Client: A proline, its ring closed back onto the backbone, sits in a loop at the site on this target, a DNA-binding response regulator from Bacillales, or possibly one domain of it. I have a 63-residue minibinder to go with it.

The target sequence is: MPVRFEKIPTKINEKIVLFDPPEIDYIESNEGLSLLHIKGESFPSVSTLTELEARLLPFGFFRCHRSYIVNLQKVREVITWTRNSYSLVLDDTQKSTIPLSKSKMVELKEMLGL

The starting binder is: LSYADVFYLVEGLVDEGVSADEIYRIADRFMRRNGASRSQRRFYMNLAKVYVRRRARERAANQ

Computed backbone of the complex, before any changes:
């Protein structure tokens, strides 16, 4: 079965802009909107984080925090700040640092083969 | 080979009620036939296993 490419719609200034999943670095929930972070810019989506999580599963995205979804292929580092505080550092140009909840650390380790 | 190819295969097998062990065997054969490297097969299989287990939990919660 050939891999189908599936674009993610966003809306900015009355335009719909479509992005390929590999372009997305991470997604955050902010003030009730899902914001796609792409090369240091933010693009709002009409989809909830839960809807985006399901849609992006085929592309290796991971709900790392209740308010964040990350592209696993762009994760460079996992930082432990305390026993209960973790972050993911991405290899994007901004070196974005995204929270990783304690409850999701176990699943992340399994996905990474740790 | 991309994970999406593996994911859609696995999703379909879960929907058909195929057992987890058989799904993993099928996914492995699929990846090998499509020339996936050992590291790709490990990574994609890890993702698939997490998905299959999640689907099993969801199905159990609905019963």

How should I read what you tell me about its variants?

Consultant: Structures and outcomes alike are computed, not measured, and reflect how a model rates the interface. The starting design has no reliable predicted placement on the target. Each variant is built on the best design so far and compared with it.

Client: What does E16Q do, in the binder's first helix?

Consultant: It comes out ahead in the prediction and is carried forward. The binder now has a credible pose, yet Gln16 makes no lasting contact with the target, so the contacts don't explain the gain. The replacement removes a negative charge while keeping nearly the same shape, which might suit a site containing several glutamates.

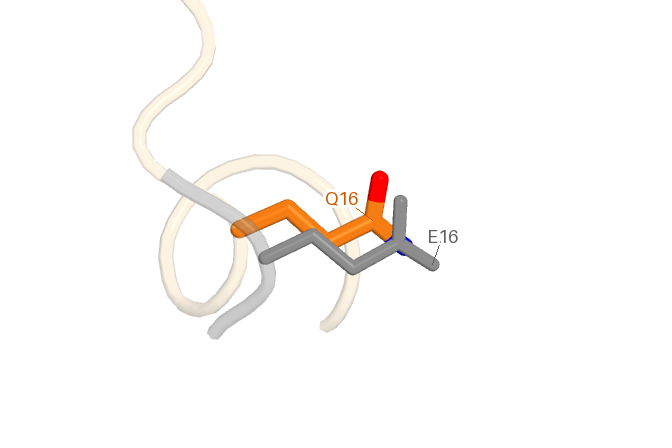
E16Q, with no target residue near enough to draw; in the close-ups, old side chains are gray, new ones orange and target residues blue. Dashes in these pictures mark polar contacts in a single prediction; a bond that most other predictions lack is treated as absent in the text.

Client: And R57L, in the third helix?

Consultant: The ranking is essentially unchanged, so the binder keeps Arg57. Neither arginine nor leucine holds a steady contact with the target here, which probably explains why trading a positive charge for a hydrophobic group matters so little.

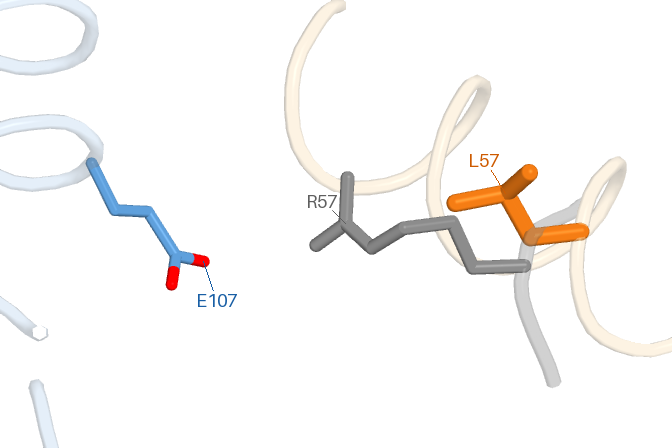
R57L on the binder, shown with the target's Glu107.

Client: How does F7M fare in the first helix?

Consultant: It ranks far lower. The binder's Phe7 rests against the target's Leu57 and Pro58, the loop proline you mention, whereas with methionine the model finds no dependable pose. Methionine is hydrophobic too, but slender and flexible. I infer that this patch prefers a broad, flat ring, a common partner for proline.

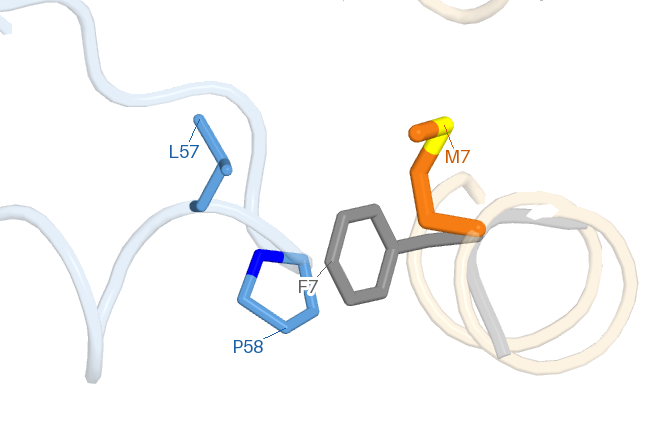
The F7M variant laid onto the earlier design's pose, with the target's Leu57 and Pro58.

Client: What about R54L, in the third helix?

Consultant: That is predicted to diminish binding sharply. The binder's Arg54 forms a salt bridge with the target's Glu107, although it also lies near the like charge of the target's Lys104. Leucine cannot make that bridge, and the binder's placement becomes uncertain. The attraction to the glutamate seems worth more than any relief from the nearby lysine.

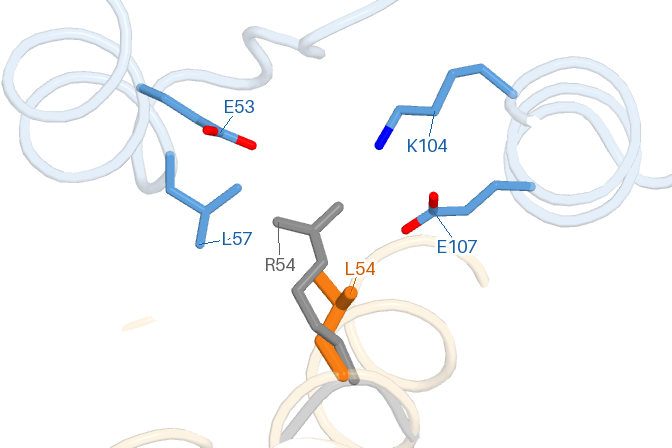
The R54L variant superimposed on the earlier design's pose, with the target's Glu53, Leu57, Lys104 and Glu107.

Client: What happens with V50Y, one turn earlier on that helix?

Consultant: It comes out behind in the prediction. The binder's Val50 nestles against Glu107, Glu110 and Met111 on a target helix, and the tyrosine variant has no trustworthy pose. A compact hydrophobic group can lie against methionine and the carbon stems of glutamates, while a long aromatic side chain may be awkward to fit there.

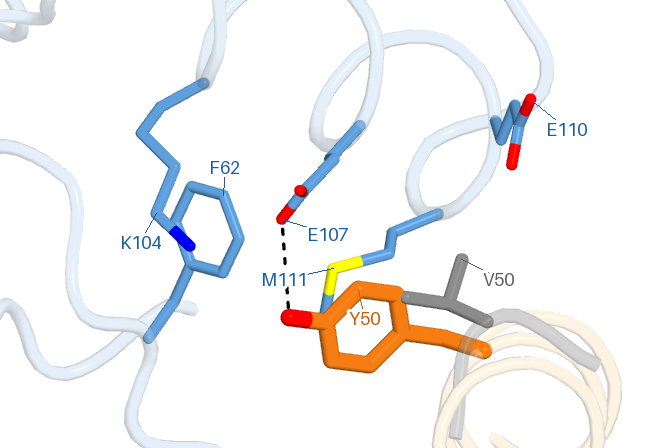
V50Y among the target's Phe62, Lys104, Glu107, Glu110 and Met111.

Client: And A4E, near the start of the first helix?

Consultant: This variant ranks lower. The binder's Ala4 lies against the target's Pro58 and Phe59, close enough for a hydrogen bond between its backbone and that of Pro58. With glutamate, no convincing pose remains. The longer side chain may obstruct that close approach, and its charge could be unwelcome near the target's Glu6.

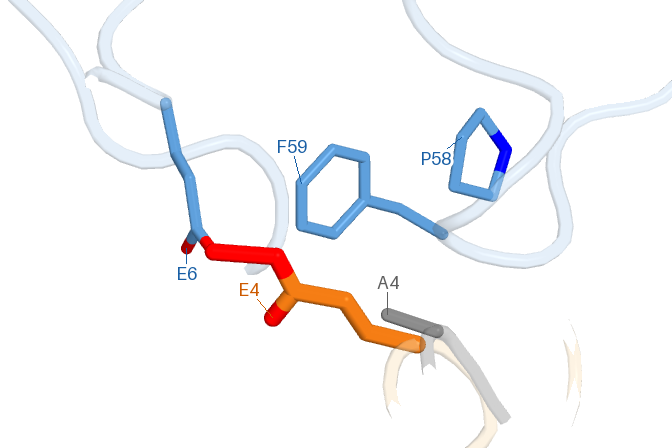
A4E beside the target's Glu6, Pro58 and Phe59.

Client: How about N46L, in the third helix?

Consultant: It falls far behind in the prediction. The binder's Asn46 leans on the target's Met111 and hydrogen bonds to its backbone. Leucine is similar in size but has no polar group to offer, and the model can no longer place the binder with confidence. That suggests hydrophobic contact alone is not enough at this position.

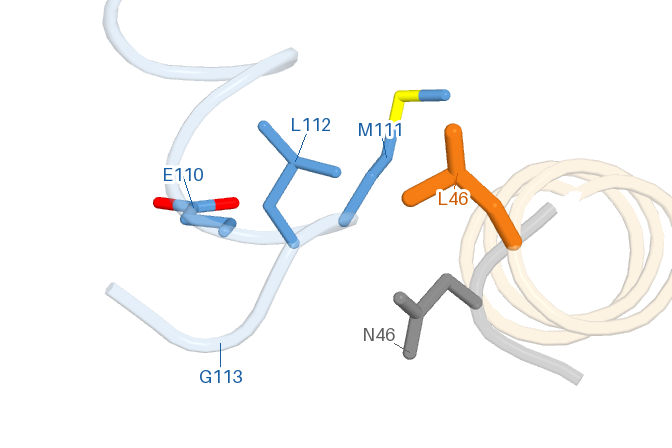
N46L with the target's Glu110, Met111, Leu112 and Gly113.

Client: What does V50D do?

Consultant: It is predicted to diminish binding greatly, and the pose is no longer reliable. Where the binder's valine meets the target's Glu107, Glu110 and Met111, aspartate would put a negative charge between two others and give the methionine little hydrophobic surface. Repulsion probably accounts for much of the loss, since size changes little.

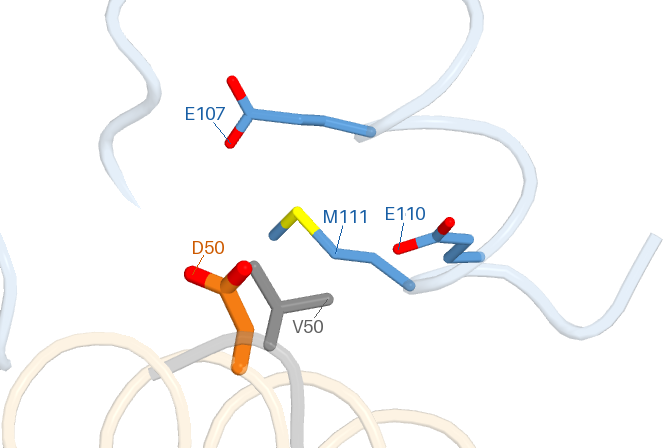
V50D next to the target's Glu107, Glu110 and Met111.

Client: What is the outcome of F7P?

Consultant: It ranks much lower, with no settled pose. Proline cannot reach across the target's Leu57 and Pro58 as the binder's Phe7 does. It also lacks the backbone hydrogen that helices use for bonding, so it may distort the first helix as well as remove the aromatic ring.

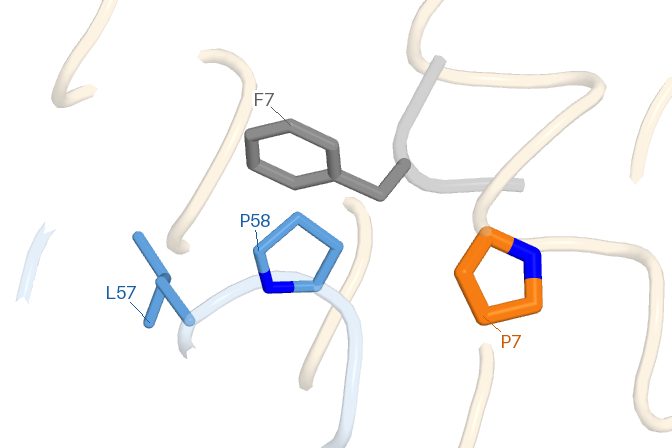
F7P facing the target's Leu57 and Pro58.

Client: And R54K?

Consultant: The prediction comes out about level, and Arg54 stays. The binder's Lys54 preserves the salt bridge to the target's Glu107 and likewise sits near the target's Lys104. Taken with the leucine result, this suggests that the position needs a positive charge on a long side chain, and that either basic residue can supply it.

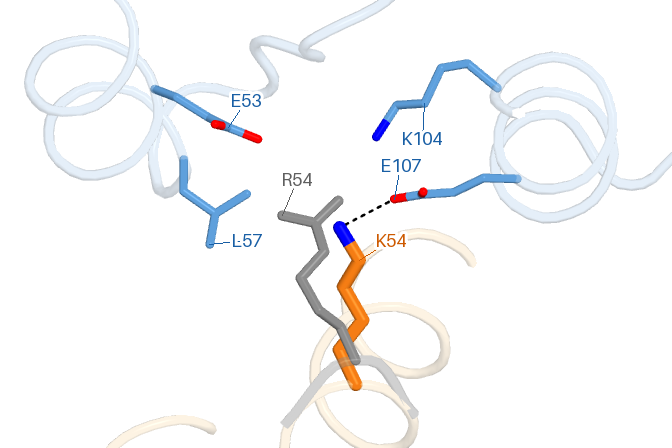
R54K with the target's Glu53, Leu57, Lys104 and Glu107.

Client: How does N46Y compare?

Consultant: It ranks far below the best design so far. The binder's Asn46 has its hold on the side chain and backbone of the target's Met111, but the tyrosine variant yields no credible placement. Tyrosine can hydrogen bond, though its hydroxyl sits at the far end of a bulky ring. Both replacements tried here fit the idea that a short polar side chain suits this spot.

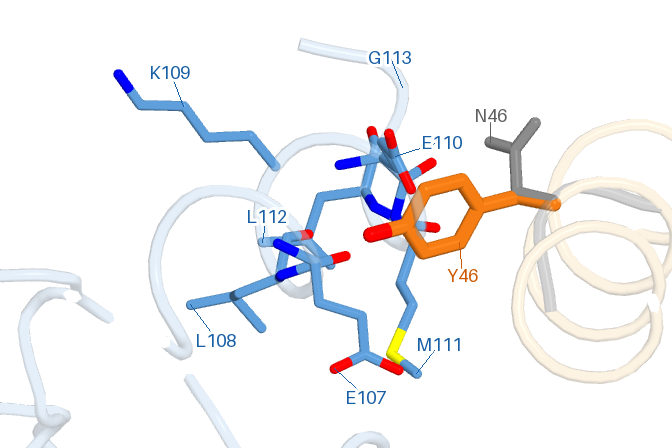
The N46Y variant overlaid on the earlier design's pose, with the target's stretch from Glu107 to Gly113.

Client: What about A4S?

Consultant: It is predicted to boost binding, and joins E16Q in the best design so far. Like alanine, the binder's Ser4 sits against the target's Pro58 and Phe59 and keeps the backbone hydrogen bond to Pro58. The new contacts appear elsewhere: the binder's Tyr3 reaches the target's Gly60, and the binder's Phe43 reaches the target's Leu72. Serine, unlike glutamate, is small and uncharged, so it may preserve the close approach while letting the binder settle a little differently. No hydrogen bond from its hydroxyl to the target is evident.

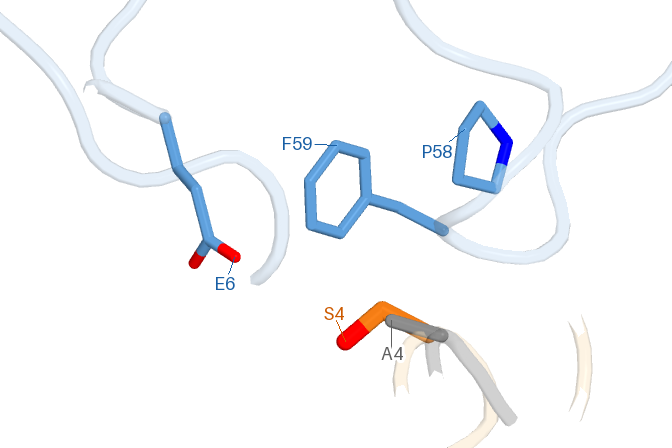
A4S alongside the target's Glu6, Pro58 and Phe59.

Client: How does V50W do?

Consultant: It comes out behind in the prediction, although a pose survives. The binder's Trp50 keeps valine's contacts with the target's Glu110 and Met111, extends to the target's Leu57, and hydrogen bonds to Glu107. Meanwhile the binder's Arg54 loses its salt bridge to that same glutamate. The large ring seems to gain contacts at its neighbor's expense. With tyrosine and aspartate also ranking lower, compact, uncharged valine looks the best fit of those tried.

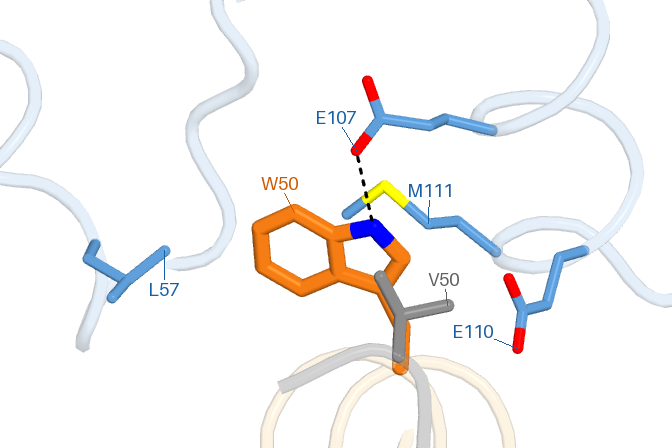
V50W against the target's Leu57, Glu107, Glu110 and Met111.

Client: And Y3F, in the first helix?

Consultant: The variant ranks much lower. The binder's Tyr3 lies along the target's Pro58, Phe59 and Gly60, and with phenylalanine the placement turns doubtful. Only a hydroxyl is removed, and it has no clear hydrogen bond to the target, so the contacts don't account for so large a drop.

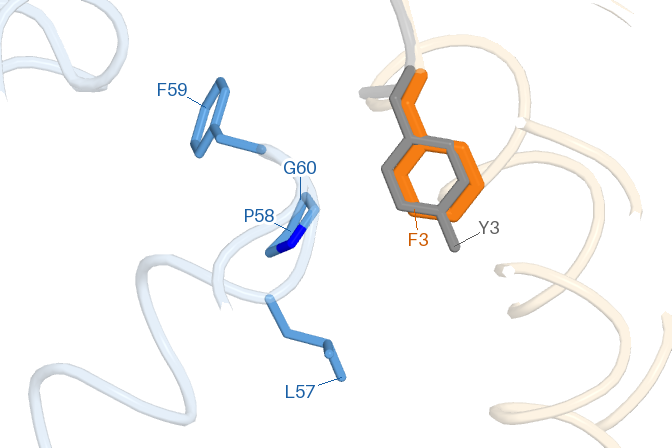
Y3F by the target's Leu57, Pro58, Phe59 and Gly60.

Client: What does F7L give?

Consultant: A large fall in predicted binding. The binder's Phe7 covers the target's Leu57 and Pro58, while leucine leaves the model without a firm pose. Leucine is hydrophobic and comfortable in a helix, so those qualities appear insufficient. Methionine, proline and leucine all lack the flat aromatic face, which is probably what this patch rewards.

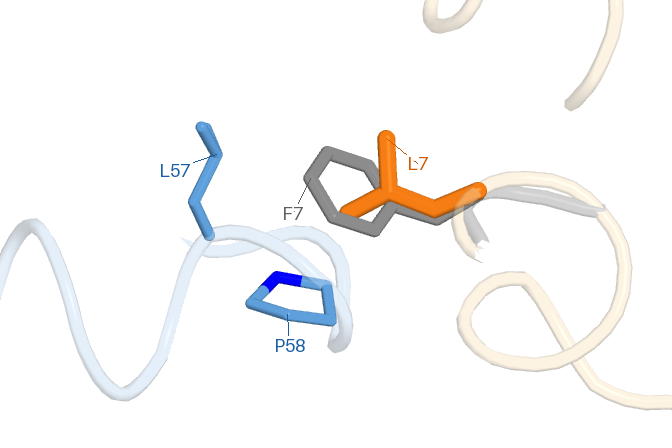
The F7L variant placed on the earlier design's pose, with the target's Leu57 and Pro58.

Client: How about F43L, in the third helix?

Consultant: It lands far behind in the prediction. The binder's Phe43 presses against Leu72 and Gln73 on a target helix, and the leucine variant has no dependable placement. The shorter, branched side chain may fail to span those residues, though one replacement cannot separate a need for size from a need for aromaticity.

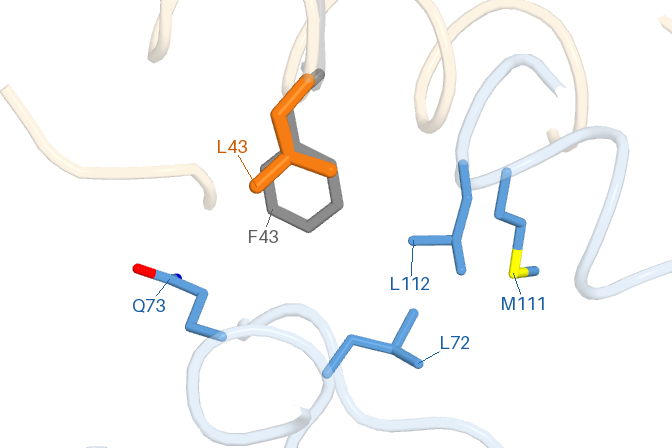
F43L near the target's Leu72, Gln73, Met111 and Leu112.

Client: And D15N, in the first helix?

Consultant: It ranks higher and is kept. Neither Asp15 nor Asn15 on the binder touches the target consistently, so the contacts offer no explanation. Like E16Q next door, it turns an acid into an amide. A less negative binder may suit the acidic residues at this site, or the effect may lie within the binder's own fold.

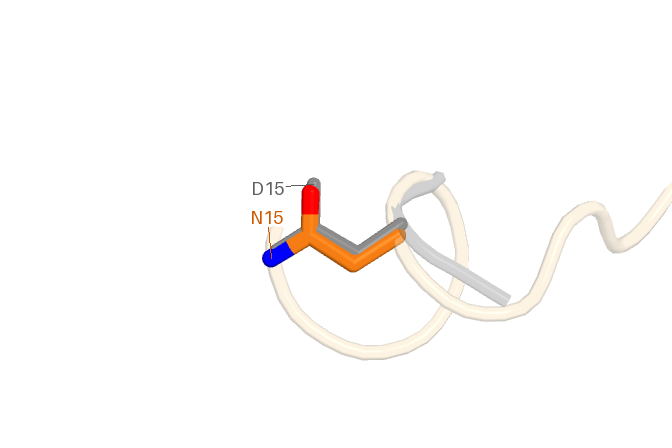
D15N, with no target residue close enough to appear.

Client: Which design is best overall?

Consultant: The one carrying A4S+D15N+E16Q. It ranks far higher than the starting design and has a confidently predicted interface, though whether it really binds is unknown.

Its sequence is: LSYSDVFYLVEGLVNQGVSADEIYRIADRFMRRNGASRSQRRFYMNLAKVYVRRRARERAANQ

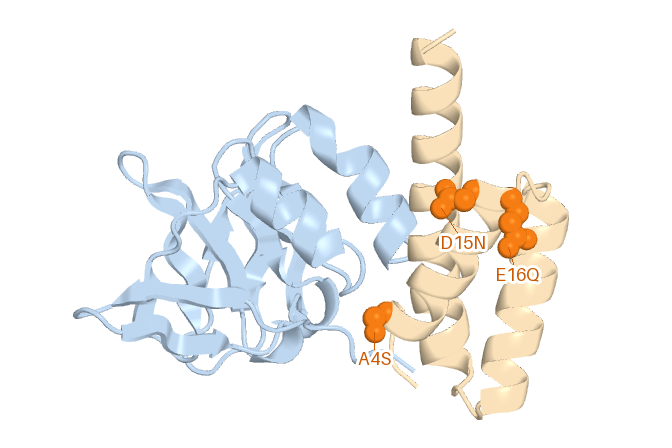
The whole final complex, with the target in pale blue, the binder in pale orange and the side chains that differ from the start as orange spheres.

Client: So what does this target want from a binder?

Consultant: The predictions favor a first helix that fits closely around the target's Pro58. On the binder, that means tyrosine at position 3, a small uncharged residue at 4, with serine ahead of alanine, and phenylalanine at 7. The binder's Tyr8 also meets the target's Arg4 and Pro58, though no variant tests it.

On the third helix, they favor phenylalanine at 43 against the target's Leu72 and Gln73, asparagine at 46 and compact valine at 50 against Met111, and arginine or lysine at 54 to pair with Glu107. Asn46 still touches Met111 in the final model, but its earlier hydrogen bond is not evident there. Also untested are the binder's Leu47 on the target's Met111, Tyr51 on the target's Leu57, and Arg53 in a salt bridge with the target's Glu110. Away from the interface, amides are preferred to acids at binder positions 15 and 16.

The predictions argue against acids at binder positions 4 and 50, large rings at 46 and 50, leucine at 46, and losing the positive charge at 54. They also disfavor giving up the rings at 7 and 43 or the hydroxyl at 3, however conservative the replacement looks.